Client: My target is a ChrR-like cupin domain-containing protein, or possibly one domain of it.

Target sequence: MRKPELEFHLPDAPWTAPPAAGPGVEERVLAEDPERGCRTALVRWAPGTDTSDQGVARHDFWEEVYLVEGTLHDLTLNQTFTTGMYACRPPNMPHGPWTTETGVTMLVITYP

Starting minibinder: QPSKAELRRQIRRLKRLLRFNQRNLRRKLRQQKELEGQNPEPDSPEGEEQRLVHLIVPAKRRNRRIARRHIRELEQQLRQQ

Folding the sequences together gives this model.
Amino acid sequence: MRKPELEFHLPDAPWTAPPAAGPGVEERVLAEDPERGCRTALVRWAPGTDTSDQGVARHDFWEEVYLVEGTLHDLTLNQTFTTGMYACRPPNMPHGPWTTETGVTMLVITYP
Amino acid sequence: QPSKAELRRQIRRLKRLLRFNQRNLRRKLRQQKELEGQNPEPDSPEGEEQRLVHLIVPAKRRNRRIARRHIRELEQQLRQQ
Repeated sequence: MRKPELEFHLPDAPWTAPPAAGPGVEERVLAEDPERGCRTALVRWAPGTDTSDQGVARHDFWEEVYLVEGTLHDLTLNQTFTTGMYACRPPNMPHGPWTTETGVTMLVITYP
Repeated sequence: QPSKAELRRQIRRLKRLLRFNQRNLRRKLRQQKELEGQNPEPDSPEGEEQRLVHLIVPAKRRNRRIARRHIRELEQQLRQQ
């Protein structure tokens, strides 16, 4: 099923906690095509969330991230990123692990 | 302004996160000790892991303090309603 045709609206999908994500992580899927592997979601992390148990991440799909609100700290780069920043990750780009002191909300777009 | 129910939900969620982070901190401390005993070559996979664990432990201690503070603030807000 393709992503739906959606005009501007206020998303009303509930925040859900994906089983593979650690506690503190919630998401709200905005548009998805599971057959093609395309997904757009809002993702939020509670203050004090970290992904260090997952180590440095890599995945075989494209990922674009826009920081809607808050901060992310990359432990390997020793850099803090904040509201308004954007990342485009091609397949297999190493990233993280991450921490957040403030919490963070991100727009996350993934596709092959 | 969040309701009492929403404040209780947020507090429960942060307490789960705190327990999860505490368990993971204990695991990382054990891992750090084991890697110190192995004295791995810096450029090996184990040496790279040792460097990463060295960054992770202080970050988890900071985040534990942040989570505890946030829980206290929400609990105080709940009492004042």

How does the binder sit?

Consultant: Every structure and outcome here is computed rather than measured. The binder lays two helices across a site made mostly of loops. On helix 1, Arg9 and Arg13 form salt bridges with target Glu26, while Leu17 and Phe20 rest on target Pro23. On helix 2, Lys60 and Arg62 pair with target Asp50 and Glu101, and Leu52, Ile56 and His70 lie against target Pro97, Ser52 and Pro47, respectively.

Client: Binder Asn21, on helix 1, hydrogen-bonds to the backbone of target Gly48. Is Asn21Tyr likely to gain or lose affinity?

Consultant: Likely to lose it, and no reliable pose emerges. A bulky ring may fit poorly where a small amide reaches the backbone. The starting design remains the current lead.

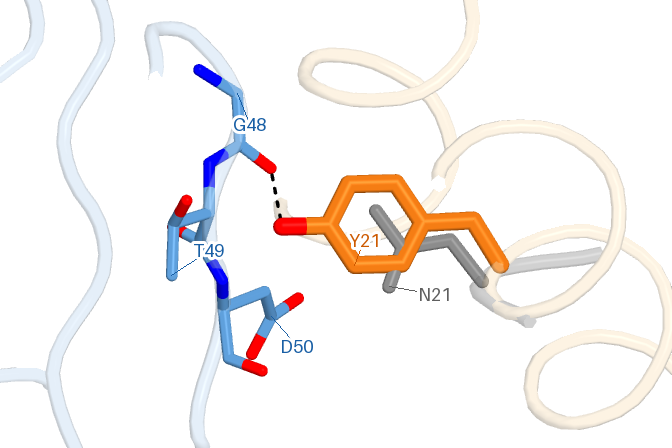
Asn21Tyr near target Gly48, Thr49 and Asp50, with the old side chain gray, the new one orange and target residues blue. The close-ups each come from a single predicted structure, whose polar contacts are dashed; the text counts only contacts that most of the models share.

Client: Judge Phe20Leu with Asn21Arg, replacing the ring against target Pro23 and Asp53 and that same amide. Does binding drop?

Consultant: Yes, it is predicted to drop, again without a dependable pose. Another large residue at position 21 could be the trouble, but so could losing the ring.

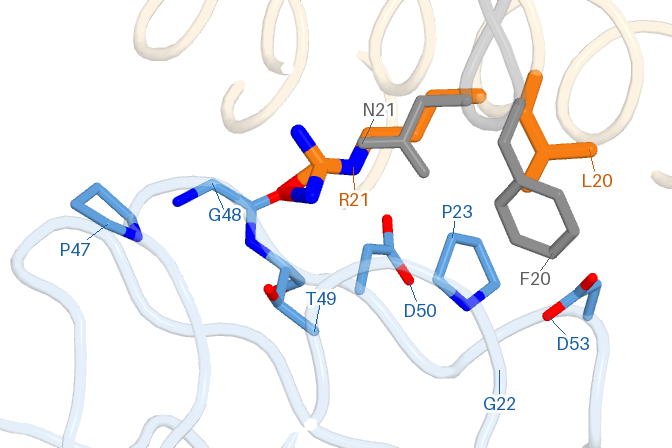
Asn21Arg and Phe20Leu near target Pro23, Gly48 and Asp53.

Client: Binder Asn24 rests against target Asp53, and Leu55, on helix 2, grazes target Leu75 and Thr76. Does Asn24Ser with Leu55Arg hurt or help?

Consultant: It helps greatly in the prediction and becomes the current lead. Ser24 hydrogen-bonds to target Asp53. Arg55 bonds to the backbone of target Leu75 and Thr76 while lying along Leu75 and Asn78. Binder Arg27 also gains a salt bridge to target Asp53. Both new side chains offer hydrogen-bond donors to nearby oxygens, which may explain the gain, though their shares are unknown.

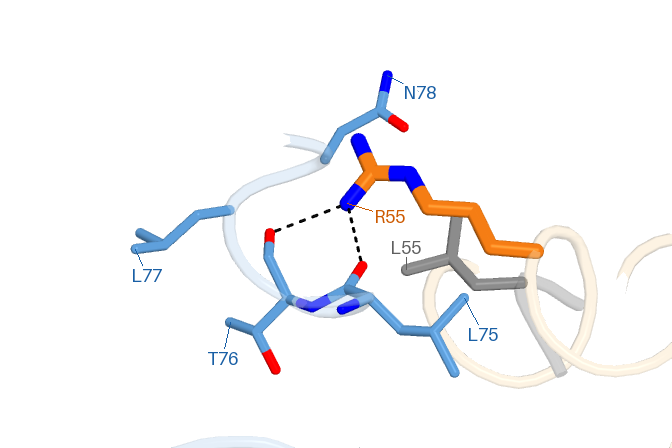
Leu55Arg beside target Leu75, Thr76, Leu77 and Asn78.

Client: Binder Leu17 nestles against target Pro23, Gly48 and Thr49. Is Leu17Ser likely to strengthen binding?

Consultant: No, it probably weakens it. Serine keeps only target Pro23, and seems too short and polar to span the two loops as leucine does.

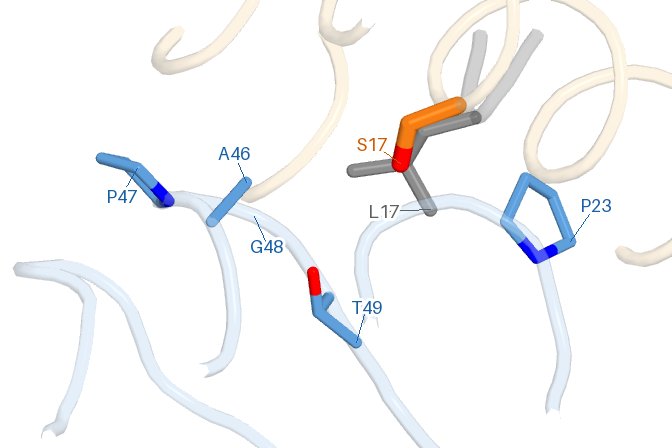
Leu17Ser near target Pro23, Gly48 and Thr49.

Client: On helix 2, Leu52 contacts target Leu75 and Pro97, and Ala59 brushes target Leu75 and Thr99. Is my colleague right that Leu52Val with Ala59Arg binds more poorly than the current lead?

Consultant: Yes, the prediction agrees. Arg59 reaches target His73 and Leu75 and pairs with Glu101, but Val52 has no stable contact, and binder Arg55 loses its backbone bonds. Those losses plausibly outweigh the new salt bridge.

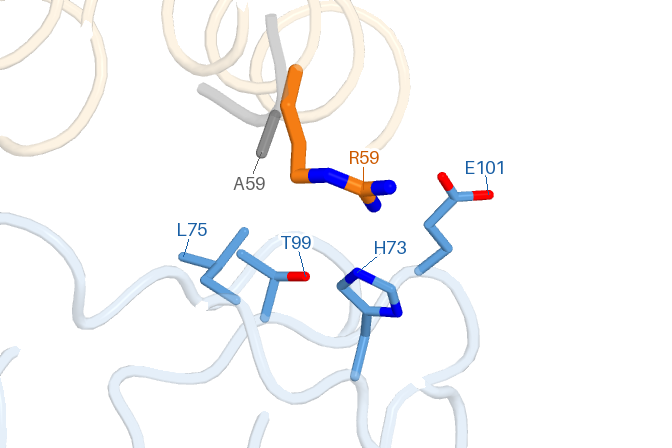
Ala59Arg among target His73, Leu75, Thr99 and Glu101.

Client: Binder His70 lies against target Pro47. Would His70Tyr gain or lose affinity?

Consultant: It likely gains, and this mutant becomes the current lead. Tyr70 stays on the proline, while binder Asn63 adds hydrogen bonds to target Thr99 and the Gly48 backbone. Aromatic rings stack well on proline, and the larger one may seat the helix better.

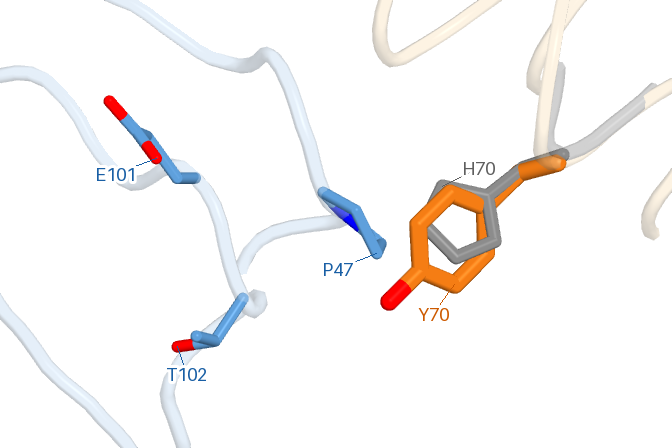
His70Tyr near target Pro47, Glu101 and Thr102.

Client: Binder His54, on helix 2, has no lasting contact with the target. Does binding drop with His54Asn?

Consultant: No, predicted binding holds steady. Asparagine makes no stable contact either, so this position seems to lie outside the interface. The current lead stays.

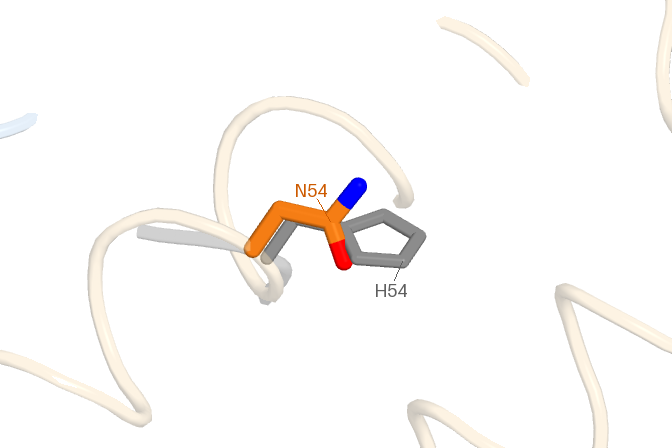
His54Asn, with no target residue close enough to draw.

Client: Binder Lys28 skims target Ser52 and Asp53, and Arg62 pairs with target Glu101. Say whether Lys28Asp with Arg62Lys hurts or helps.

Consultant: It hurts badly in the prediction, leaving no trustworthy pose. Asp28 could repel target Asp53, and lysine, though still positive, lacks arginine's reach and forked tip. Either might be responsible.

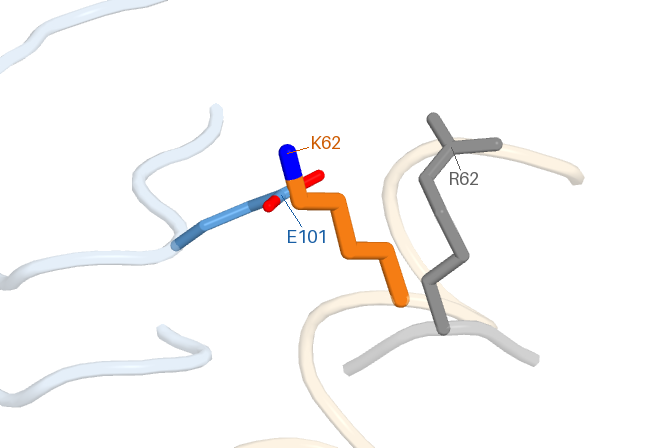
Arg62Lys near target Glu101, with the mutant laid onto the earlier design's pose.

Client: Binder Ile66, on helix 2, sits against target Pro47 and Glu101. Is Ile66Val likely to strengthen binding?

Consultant: No, it probably weakens it. Valine keeps both partners but, being a carbon smaller, may fit less snugly. Nearby, binder Asn63 loses a hydrogen bond to target Asp50, although binder Asn21 regains its bond to target Gly48.

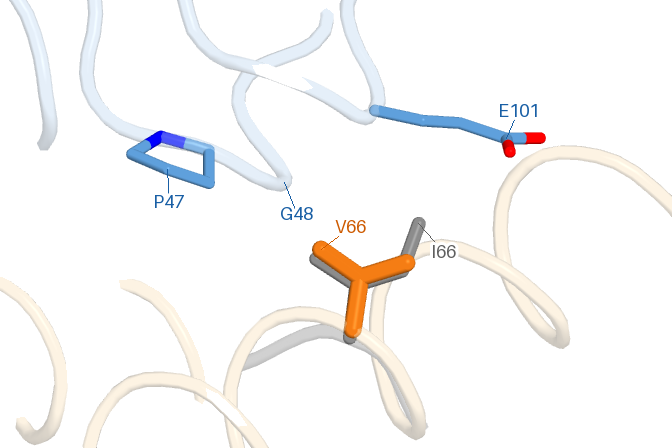
Ile66Val near target Pro47, Gly48 and Glu101.

Client: Binder Glu6, early in helix 1, only just reaches target Arg44. My colleague thinks Glu6Met binds more poorly than the current lead. Is that true?

Consultant: Yes, it is predicted to. Methionine finds no stable partner. Losing a weak attraction to the target's arginine could matter, but so faint a contact explains little.

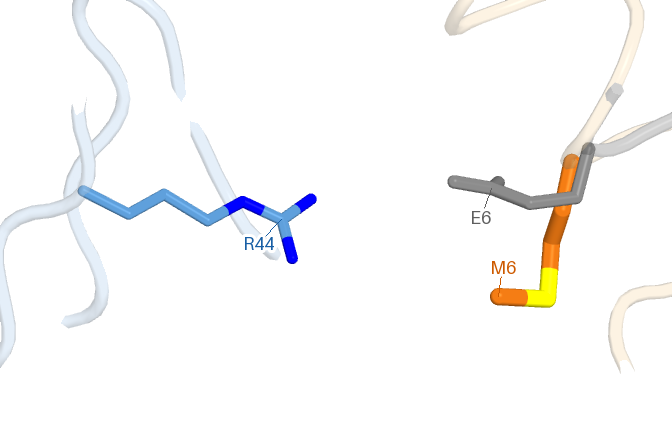
Glu6Met near target Arg44.

Client: Assess Ile56Ser with Arg62His, which replaces the binder's contact with target Ser52 and its salt bridge to target Glu101. Does affinity rise or fall?

Consultant: It likely falls sharply, and the pose becomes uncertain. Serine offers little packing surface, and histidine is shorter than arginine and mostly uncharged. Both mutants lacking Arg62 fare badly, but each carries another edit that could be to blame.

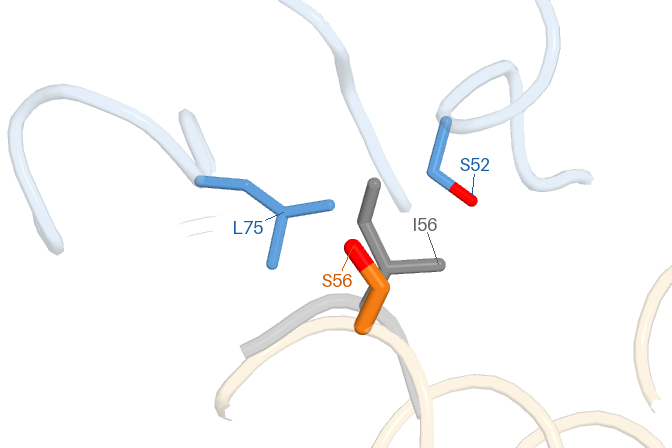
Ile56Ser near target Ser52 and Leu75.

Client: Judge Glu6Gln with Ile56Met, at the binder positions near target Arg44 and against target Ser52. Does binding drop?

Consultant: Yes, the modelled drop is steep, with no convincing pose. Methionine is hydrophobic but flexible, so isoleucine's branched shape may matter. However, removing Glu6's charge is already unfavorable in Glu6Met, so the cause stays open.

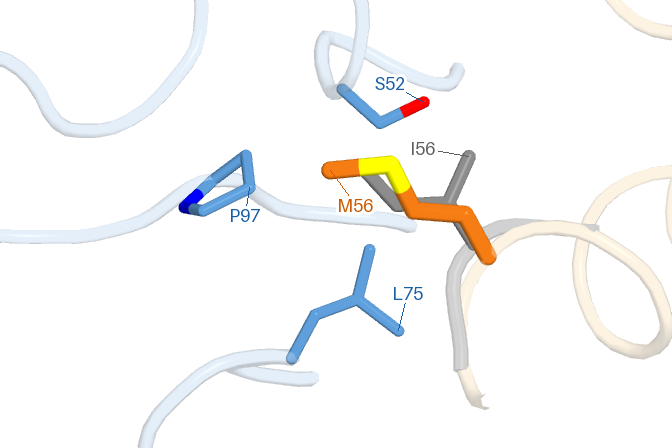
Ile56Met near target Ser52, Leu75 and Pro97.

Client: Binder Arg9 pairs with target Glu26 but also sits near the positive target Arg44. Does Arg9Asn hurt or help?

Consultant: It is predicted to hurt. Asn9 holds no stable contact, and binder Phe20 slips off target Asp53. The salt bridge appears to be worth more than any repulsion it brings.

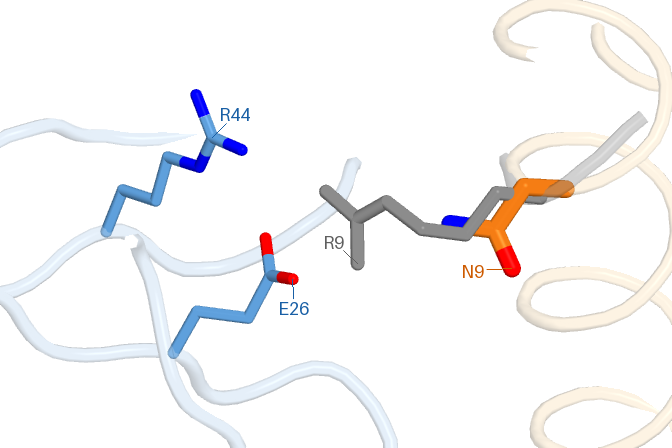
Arg9Asn near target Glu26 and Arg44.

Client: Binder Phe20 covers target Pro23 and Asp53, and Leu52 meets target Leu75 and Pro97. Is Phe20Arg with Leu52Ile likely to strengthen binding?

Consultant: No, it probably weakens it a great deal. Arg20 touches only target Pro23, forming no salt bridge with Asp53, and Ile52 merely grazes target Thr76. Like valine, isoleucine branches close to the backbone and seems to lack leucine's reach, although neither edit is isolated here.

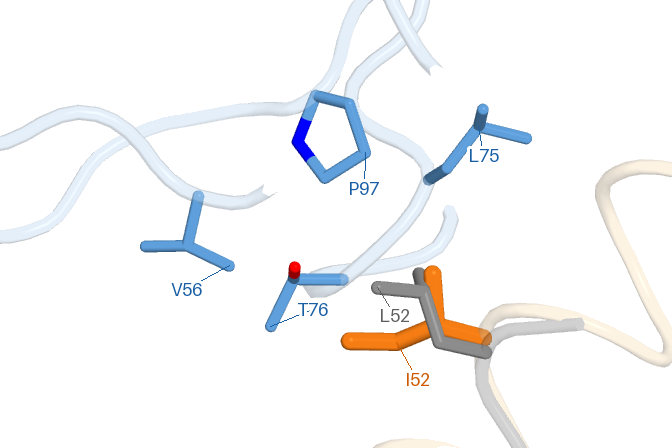
Leu52Ile near target Val56, Leu75, Thr76 and Pro97.

Client: Binder Arg13 pairs with target Glu26, bonds to the Gly24 backbone, touches Ala46 and lies near Arg44. Binder Ala67, on helix 2, has no stable contact. Does Arg13Gln with Ala67Ile bind more poorly than the current lead, as my colleague thinks?

Consultant: No, it is predicted to bind more strongly, and becomes the current lead. Gln13 only brushes target Gly24, Glu26 and Ala46, while Ile67 settles onto target Gly48, whose lack of a side chain leaves room. The new packing, relief of repulsion from target Arg44, or both may outweigh the lost salt bridge and hydrogen bonds, including those from binder Asn63 to target Asp50 and Thr99.

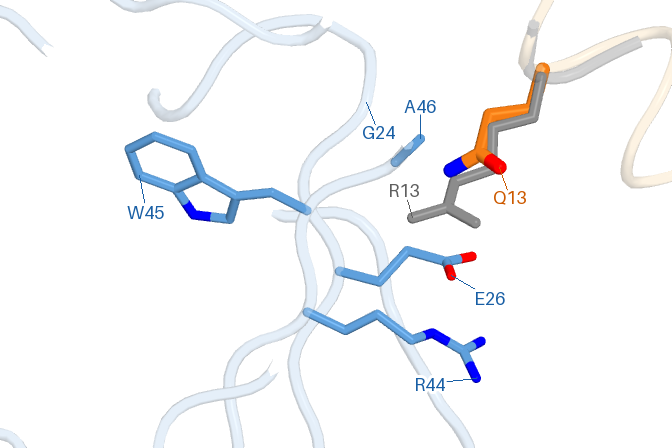
Arg13Gln near target Gly24, Glu26, Arg44 and Ala46.

Client: Binder Gln38, on helix 1, and Arg68, on helix 2, make no lasting target contact. Would Gln38Arg with Arg68Lys gain or lose affinity?

Consultant: Likely neither; affinity probably holds. Neither replacement engages the target, so the added positive charge apparently has no partner. The current lead is unchanged.

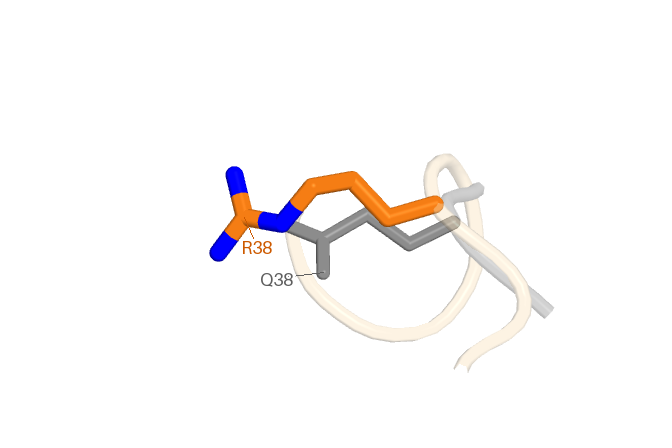
Gln38Arg, with no target residue near enough to show.

Client: Binder Phe20 lies on target Pro23 and Asp53, and Tyr70 on target Pro47. Does binding drop for Phe20Leu with Tyr70Phe?

Consultant: Yes, it is expected to. Phe70 stays on its proline, but Leu20 keeps only target Pro23. The narrower contact is a plausible cause, though tyrosine's missing hydroxyl could also count.

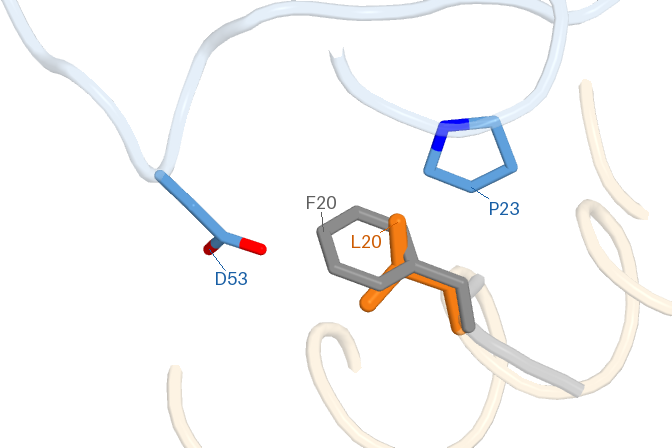
Phe20Leu near target Pro23 and Asp53.

Client: Leu17Phe with Phe20Arg replaces both binder residues on target Pro23, one also touching target Gly48 and Thr49, the other Asp53. Does that hurt or help?

Consultant: It hurts severely in the prediction. Phe17 keeps leucine's partners and adds target Gly24, but Arg20 again misses target Asp53. Both Arg20 mutants fare very poorly, which casts suspicion on that edit, though Phe17 might also crowd the loops.

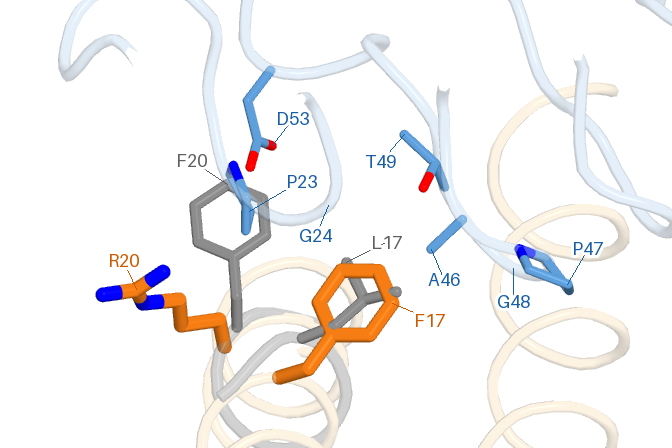
Leu17Phe and Phe20Arg near target Pro23, Gly24, Gly48, Thr49 and Asp53.

Client: Is Phe20Tyr, at that same binder position against target Pro23 and Asp53, likely to strengthen binding?

Consultant: No, it is probably neutral, so the current lead stays. Tyr20 keeps both contacts and hydrogen-bonds to target Asp53, which also gains a salt bridge from binder Lys28. The ring seems to be what counts, while the added bonds may merely replace bonds to water.

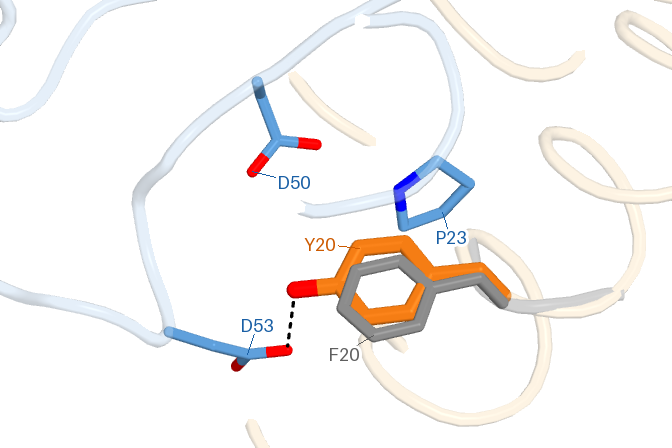
Phe20Tyr near target Pro23, Asp50 and Asp53.

Client: Which design is best overall?

Consultant: The one carrying Arg13Gln, Asn24Ser, Leu55Arg, Ala67Ile and His70Tyr. It is predicted to bind far better than the start, with a confidently modelled interface.

Final sequence: QPSKAELRRQIRQLKRLLRFNQRSLRRKLRQQKELEGQNPEPDSPEGEEQRLVHRIVPAKRRNRRIIRRYIRELEQQLRQQ

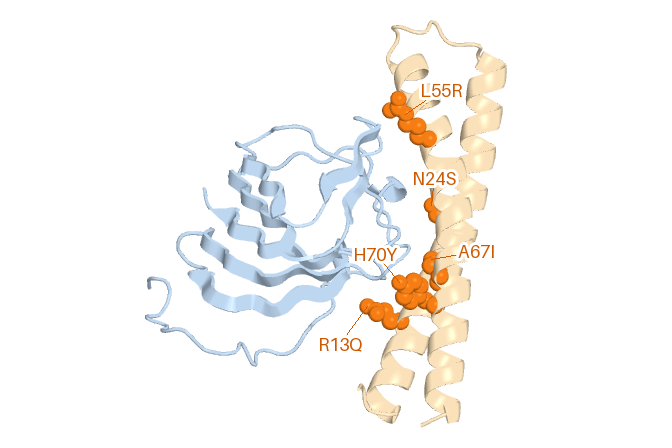
The whole final complex, with the target pale blue, the binder pale orange and side chains that differ from the start as orange spheres.

Client: What does this target want from a binder?

Consultant: The predictions favor close packing on its loops. On helix 1, that means leucine at 17, spanning target Pro23, Gly48 and Thr49, and an aromatic ring at 20. On helix 2, it means Leu52 on target Leu75 and Pro97, Ile56 on Ser52, Ile66 and Tyr70 on Pro47, and Ile67 on Gly48.

They also favor well-placed polar partners: binder Arg9 for target Glu26, Ser24 and Arg27 for Asp53, Lys60 for Asp50, and Arg62 for Glu101. Binder Arg55 and Asn63 supply hydrogen bonds to the backbone at target Leu75, Thr76 and Gly48. Several of these preferences rest on paired edits or modelled contacts alone.

They disfavor shrinking binder Leu17 or Ile66 and removing the charge of Glu6 or Arg9. Less certainly, they argue against bulk at 21, a non-aromatic residue at 20, valine or isoleucine at 52, and replacing Ile56 or Arg62. Extra contacts do not guarantee a predicted gain, and the edits at 38, 54 and 68, away from the target, make little difference.